# Tuning a nanobody against DNA polymerase III subunit chi

A tryptophan on a helix is the landmark of this site on DNA polymerase III subunit chi from Rhodocyclales. Around it lie several alanines, a leucine and a scattering of charged side chains. The binder is a 117-residue nanobody. Every structure and outcome here is a computational prediction, and nothing has been measured.

Target sequence: MTEVNCYHDQPDRLTQAVRLAALAWERRKPITFFIPDPARAEAFDKALWANDPLSFIPHCHSNSAEADRTLIIITDNLDVVQQDELLVNLADEVPAGFARYQRLFEIVTRHDDDKATARERMAFYKDRGYPITYRKSN

Starting nanobody: QVQLQESGGGLVQPGGSLRLSCAASGSLSGILFVGWYRQAPGKQREPVAISASDGSTFYAEPVKGRFTISRDNAQNKVYLQMNSLKPEDTAVYYCWLIDRRTGRLSWGQGTQVTVSS

The two are predicted to dock like this:
Amino acid sequence: MTEVNCYHDQPDRLTQAVRLAALAWERRKPITFFIPDPARAEAFDKALWANDPLSFIPHCHSNSAEADRTLIIITDNLDVVQQDELLVNLADEVPAGFARYQRLFEIVTRHDDDKATARERMAFYKDRGYPITYRKSN
Amino acid sequence: QVQLQESGGGLVQPGGSLRLSCAASGSLSGILFVGWYRQAPGKQREPVAISASDGSTFYAEPVKGRFTISRDNAQNKVYLQMNSLKPEDTAVYYCWLIDRRTGRLSWGQGTQVTVSS
Repeated sequence: MTEVNCYHDQPDRLTQAVRLAALAWERRKPITFFIPDPARAEAFDKALWANDPLSFIPHCHSNSAEADRTLIIITDNLDVVQQDELLVNLADEVPAGFARYQRLFEIVTRHDDDKATARERMAFYKDRGYPITYRKSN
Repeated sequence: QVQLQESGGGLVQPGGSLRLSCAASGSLSGILFVGWYRQAPGKQREPVAISASDGSTFYAEPVKGRFTISRDNAQNKVYLQMNSLKPEDTAVYYCWLIDRRTGRLSWGQGTQVTVSS
């Protein structure tokens, strides 16, 4: 059953998402980022470039020819992704297809509108009996 | 959504200097990253410079040592100081930012820089 890890009280979602990508790359772990909003996907791509100017973190979109050879995948559709280990949600909804993943990371900021949509997602996981671990920061 | 407007482009001789300005409609204090991209005719956009909220900066290799990104939080402006300009720097330069709250990218309309002998 998918383990839900919730990073709460964050100043923003993107910084924690980039940290998760950097950790996964360091450990050579496959990780999927669910980002259906194109403006958020572009921001994540640029933030990965800024993370370490001496070391590029390889990543691609799930529609790329290199997707099956790339550890860090950005997608708007989990059904076309082969990975099943680590999932990061950067959408405002529950990712359709999340349950095949071993672990799902949710990131919740201190902003009221983000907390409102996150509350609905966390209630969804809780009501269905998914194990939830809350983390304030890593 | 924050609106962005670039200015300060123009025609300059090789070896010359320009200072680009990017005016933001909102406070830069709520911004994770600001930066510049450029696009030459017939080419894809390429990164130029990034300024993070913690004051750190990053530069693409072709411009390192020649270009400097800076902020003026009081005026909600971002600058790109371009020195030792080369014909290869000819492009439309776009300012962009990432809103910390929404995690979304916004682009400006661009300003033309032409370096010609």

Numbering runs sequentially along each chain, with no antibody scheme. In the starting model, the nanobody's CDR1 rests on target D12, L14, A47 and A50, and its CDR2 covers W49, A50 and P53. CDR3 lies along target A39 to K46 and reaches D12, D37 and D113 with its arginines. Each step makes one substitution in the best design so far.

## Step 1: L to Y at position 32

Relative to the starting design, this substitution greatly weakens the predicted association. The nanobody's L32, in CDR1, sits against target D12 and L14. The tyrosine variant has no reliable pose, so it is only a guess that the ring is too bulky.

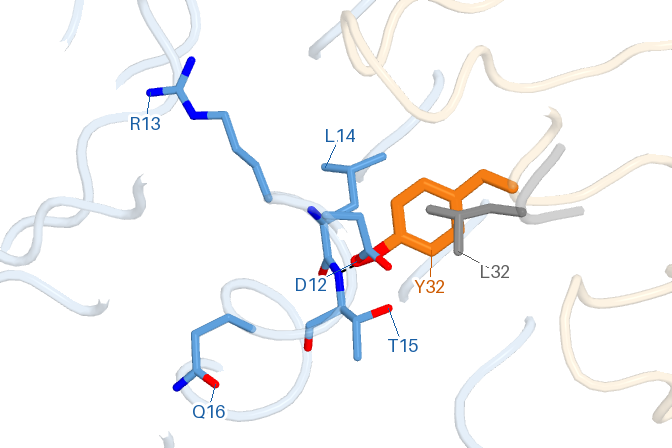
L to Y at position 32 near target D12, L14 and T15, with the old side chain gray, the new one orange and target residues blue. Each close-up shows one of several predicted models, with close polar atoms joined by dashes; the discussion ignores those that don't recur across predictions.

## Step 2: I to F at position 98

The phenylalanine variant is predicted to bind much less strongly. I98, in CDR3, touches target L14 and A43, and with F there the complex cannot be modelled confidently. Both side chains are hydrophobic, which points to size or shape as the problem.

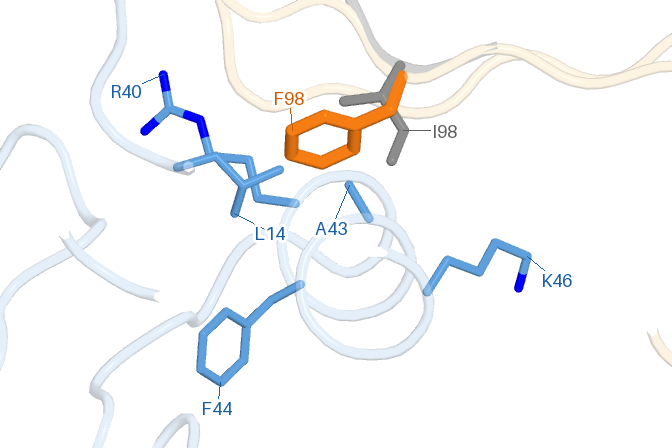
I to F at position 98, laid onto the earlier pose near target L14 and A43.

## Step 3: T to V at position 102

With valine here, affinity is expected to drop sharply. T102, in CDR3, forms a hydrogen bond involving the backbone with target R40, while the variant yields no dependable pose. Valine is about the same size but has no hydroxyl, so that group may help support the loop or its contact.

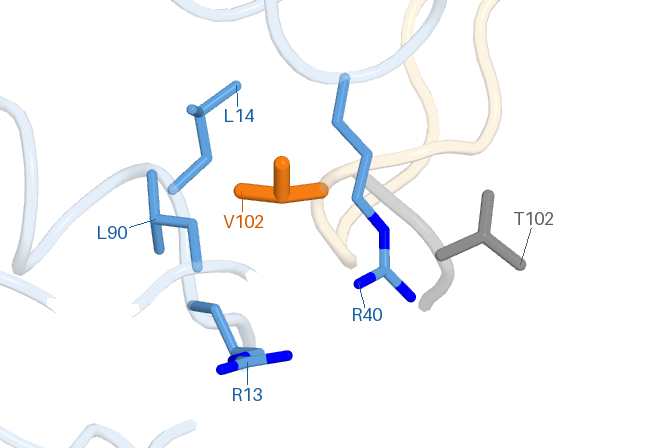
T to V at position 102, laid onto the earlier pose near target R13, L14 and R40.

## Step 4: I to V at position 98

This substitution strengthens the predicted association. V98 keeps target A43 and gives up L14, which the nanobody's F33 now touches. Nanobody W107 gains a hydrogen bond to target E42, while R104 stops resting on target R40. Trimming one carbon may let the neighbouring residues settle better. V98 is carried forward.

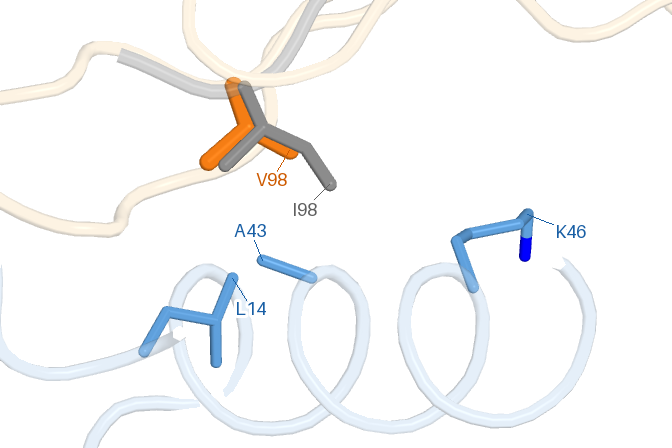
I to V at position 98 beside target L14, A43 and K46.

## Step 5: F to K at position 58

The lysine variant is predicted to bind more strongly. F58, in CDR2, lies against target A50 and P53. K58 keeps P53, trades A50 for W49 and hydrogen-bonds to the W49 backbone. Lysine plausibly suits this spot because its carbon chain can pack while its amine reaches a carbonyl.

Elsewhere, nanobody Y37 gains a hydrogen bond to target K46, and nanobody F33, R104 and W107 lose packing against target A50, D37 and E42, respectively. K58 joins V98 in the best design so far.

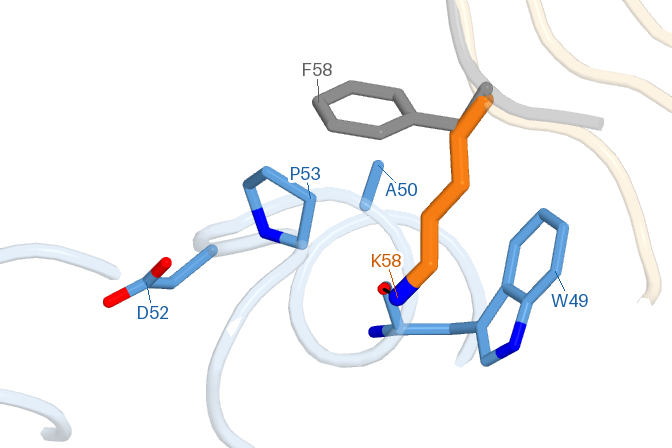
F to K at position 58 beside target W49, A50 and P53.

## Step 6: L to K at position 32

With lysine here, affinity is expected to fall a long way. K32 keeps leucine's contacts with target D12 and L14, adding a salt bridge to D12 and a hydrogen bond to T15. Nanobody R104 also regains packing against target D37. These gains do not explain the result, though the cost of stripping water from a charge beside target L14 might.

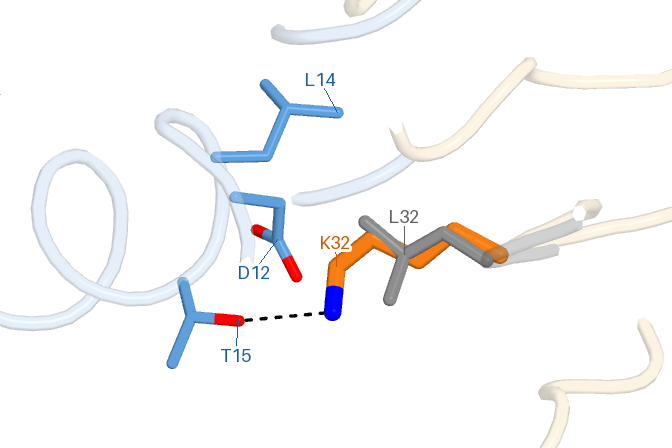
L to K at position 32 beside target D12, L14 and T15.

## Step 7: F to Y at position 33

Compared with the best design so far, tyrosine strengthens the predicted association. F33, in CDR1, covers target L14 and A47, and Y33 extends that coverage to A50. The hydrogen bond from nanobody Y37 to target K46 disappears. The new hydroxyl has no evident bonding partner, so the benefit may come from fuller packing over the alanines. Y33 is kept alongside K58 and V98.

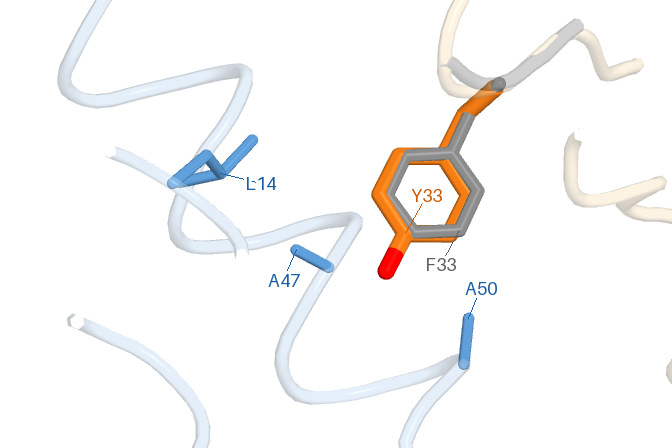
F to Y at position 33 beside target L14, A47 and A50.

## Step 8: Y to E at position 33

The glutamate variant is predicted to bind far less strongly. The ring covering target L14, A47 and A50 is gone, and no trustworthy pose emerges. A carboxylate is presumably a poor match for three nonpolar side chains.

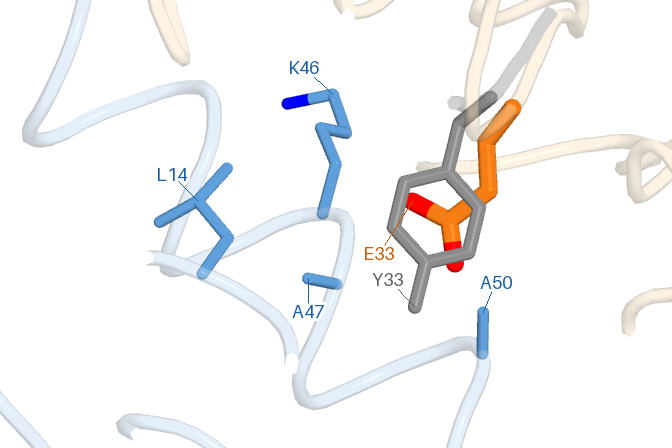
Y to E at position 33 near target L14, A47 and A50.

## Step 9: V to D at position 98

With aspartate here, the computed affinity decreases steeply. V98 rests on target A43, whereas the variant cannot be placed with confidence. Aspartate is small too, but an alanine methyl offers nothing to offset its charge, so being small is apparently not enough.

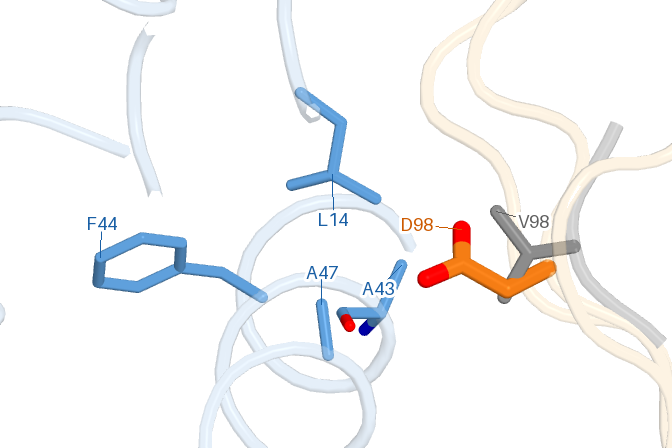
V to D at position 98, laid onto the earlier pose near target L14, A43 and A47.

## Step 10: L to K at position 105

This substitution severely weakens the predicted association. L105, in CDR3, makes a backbone-to-backbone hydrogen bond with target A39 and nestles against E42, A43 and K46. The lysine variant has no convincing pose. Although target E42 could pair with it, losing leucine's packing and bringing a positive charge near K46 may cost more.

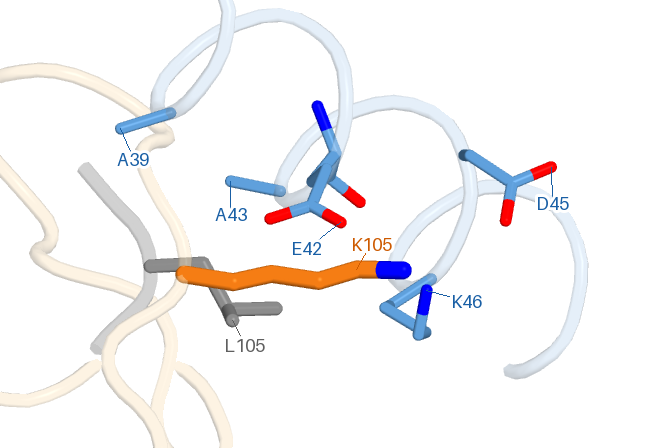
L to K at position 105, laid onto the earlier pose near target A39, E42, A43 and K46.

## Step 11: G to L at position 103

The leucine variant is expected to bind less strongly. G103, in CDR3, only grazes target A39, R40 and A43, while L103 presses against R13 and R40. Nanobody L32 also picks up target D12, and K58 hydrogen-bonds to the backbone of target S55. The extra contacts do not account for the decline, but the loop may need glycine's backbone freedom.

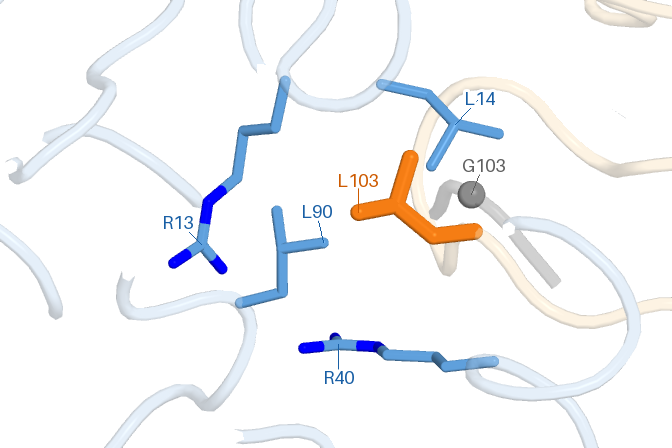
G to L at position 103 beside target R13 and R40.

## Step 12: R to A at position 101

With alanine here, affinity is predicted to stay about the same. R101, in CDR3, touches target H111 and forms a salt bridge with D113, and A101 keeps only the H111 contact. That bridge seems to contribute little, perhaps because water competes for both charges. The best design so far retains R101.

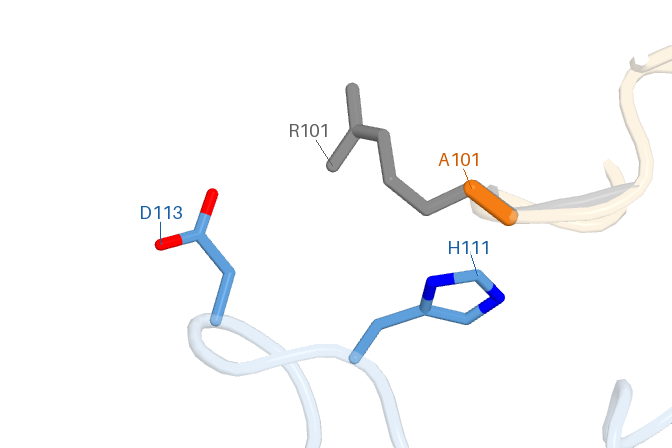
R to A at position 101 beside target H111 and D113.

## Step 13: V to L at position 98

Leucine greatly weakens the predicted association. Valine's contact with target A43 gives way to a complex too uncertain to interpret. Leucine is the same size as the original isoleucine but branches one carbon farther out. Together with the F and D variants, this suggests a tight nonpolar space that prefers branching next to the backbone.

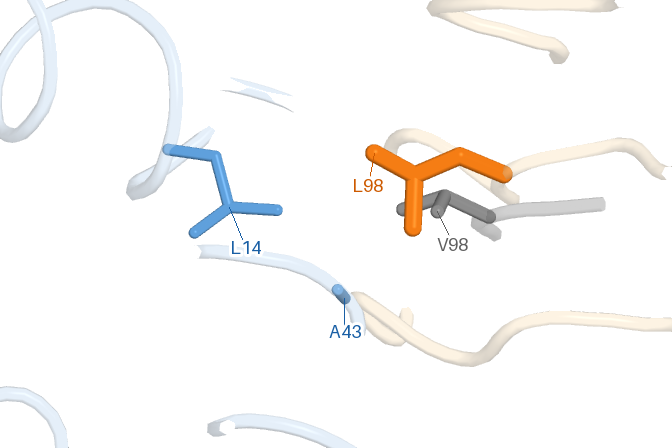
V to L at position 98, laid onto the earlier pose near target L14 and A43.

## Step 14: R to L at position 104

The leucine variant is predicted to bind less strongly. R104, in CDR3, forms a salt bridge with target D37 and leans on A39. L104 touches A39 and R40 but cannot pair with the aspartate, and nanobody Y33 loses target L14. The added packing apparently fails to make up for those losses.

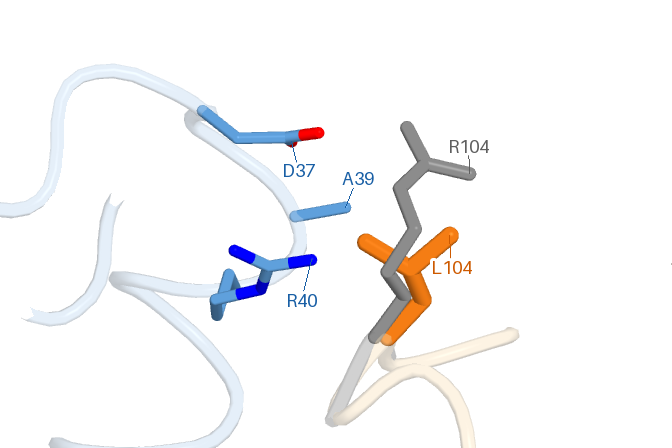
R to L at position 104 beside target D37, A39 and R40.

## Step 15: R to T at position 101

With threonine here, the modelled affinity holds roughly steady. T101 keeps target H111 and loses the D113 salt bridge, while nanobody Y37 regains its hydrogen bond to target K46. As with alanine, the bridge looks dispensable. R101 stays in place.

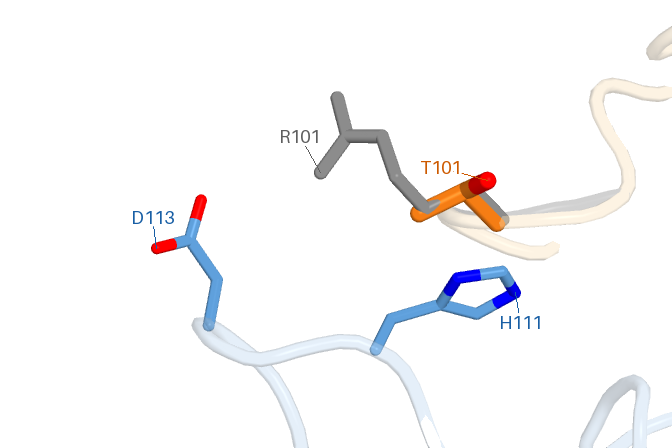
R to T at position 101 beside target H111 and D113.

## Step 16: G to R at position 103

Arginine sharply weakens the predicted association. Glycine's light contact with target A39, R40 and A43 is replaced by a model with no reliable pose. Like leucine, arginine may strain the loop, and its charge could also be repelled by target R13 and R40.

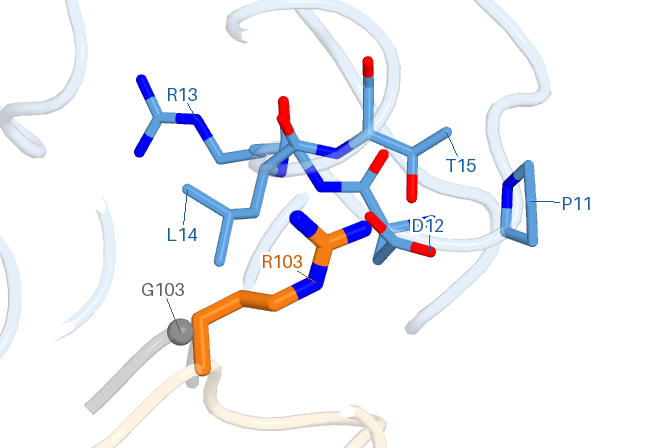
G to R at position 103, laid onto the earlier pose near target D12, R13 and L14.

## Step 17: R to H at position 100

The histidine variant is expected to bind less strongly. R100, in CDR3, lies against target D12 and forms a salt bridge with it, whereas H100 only brushes P11, D12 and H111. Histidine is shorter and mostly uncharged at neutral pH, which likely explains the lost pairing.

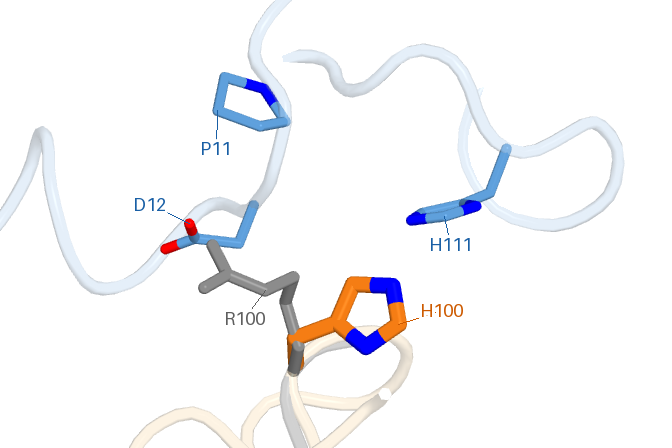
R to H at position 100 near target P11, D12 and H111.

## Step 18: L to Y at position 32

With tyrosine here, now alongside Y33, K58 and V98, affinity is again predicted to drop steeply. In this design L32 touches only target L14. Y32 keeps that contact and adds a hydrogen bond to T15, so the contacts leave the decline unexplained. As with lysine, a longer side chain with a polar tip may simply fit less well than leucine.

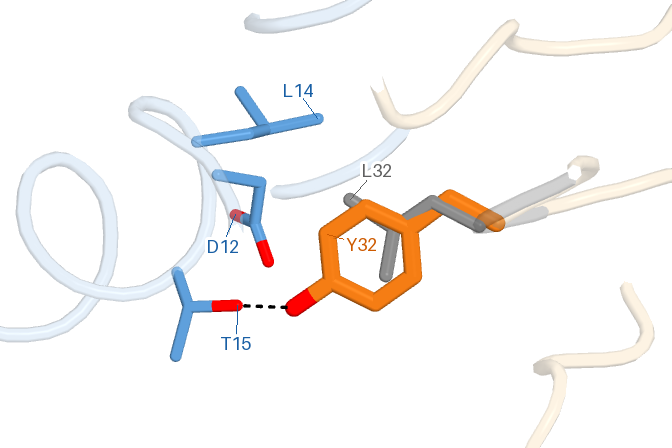
L to Y at position 32 beside target D12, L14 and T15.

## The resulting design

The best design overall carries F to Y at position 33, F to K at position 58 and I to V at position 98. Its interface is modelled with confidence, and it is predicted to bind much more strongly than the starting nanobody.

Final nanobody: QVQLQESGGGLVQPGGSLRLSCAASGSLSGILYVGWYRQAPGKQREPVAISASDGSTKYAEPVKGRFTISRDNAQNKVYLQMNSLKPEDTAVYYCWLVDRRTGRLSWGQGTQVTVSS

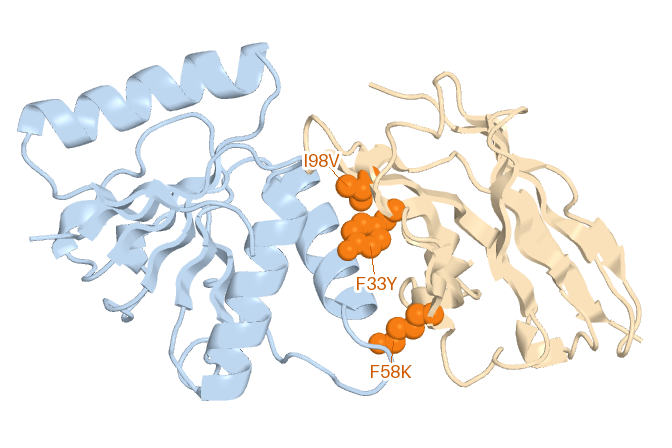
The whole final complex, with the target pale blue, the nanobody pale orange and the side chains that differ from the start as orange spheres.

## What this target wants from a binder

The predictions favor close-fitting cover for the target's nonpolar patch of L14, A43, A47 and A50. On the nanobody, that means leucine at 32, an aromatic ring at 33 (preferably tyrosine), valine at 98 and leucine at 105. Every charged replacement tried at these positions is strongly disfavored, as are tyrosine at 32 and leucine or phenylalanine at 98.

Around this patch, the predictions favor lysine at 58 to reach the backbone of target W49, and arginines at 100 and 104 to pair with target D12 and D37. Position 101 accepts alanine or threonine despite losing its salt bridge. Threonine at 102 and glycine at 103 are best left in place, possibly because they shape CDR3.

Nanobody P47 and I50 also contact target W49, and Y37, W96 and W107 surround target K46, but these positions remain untested. Avoid judging a substitution by its new contacts alone: at positions 32 and 103, added contacts come with weaker predicted binding.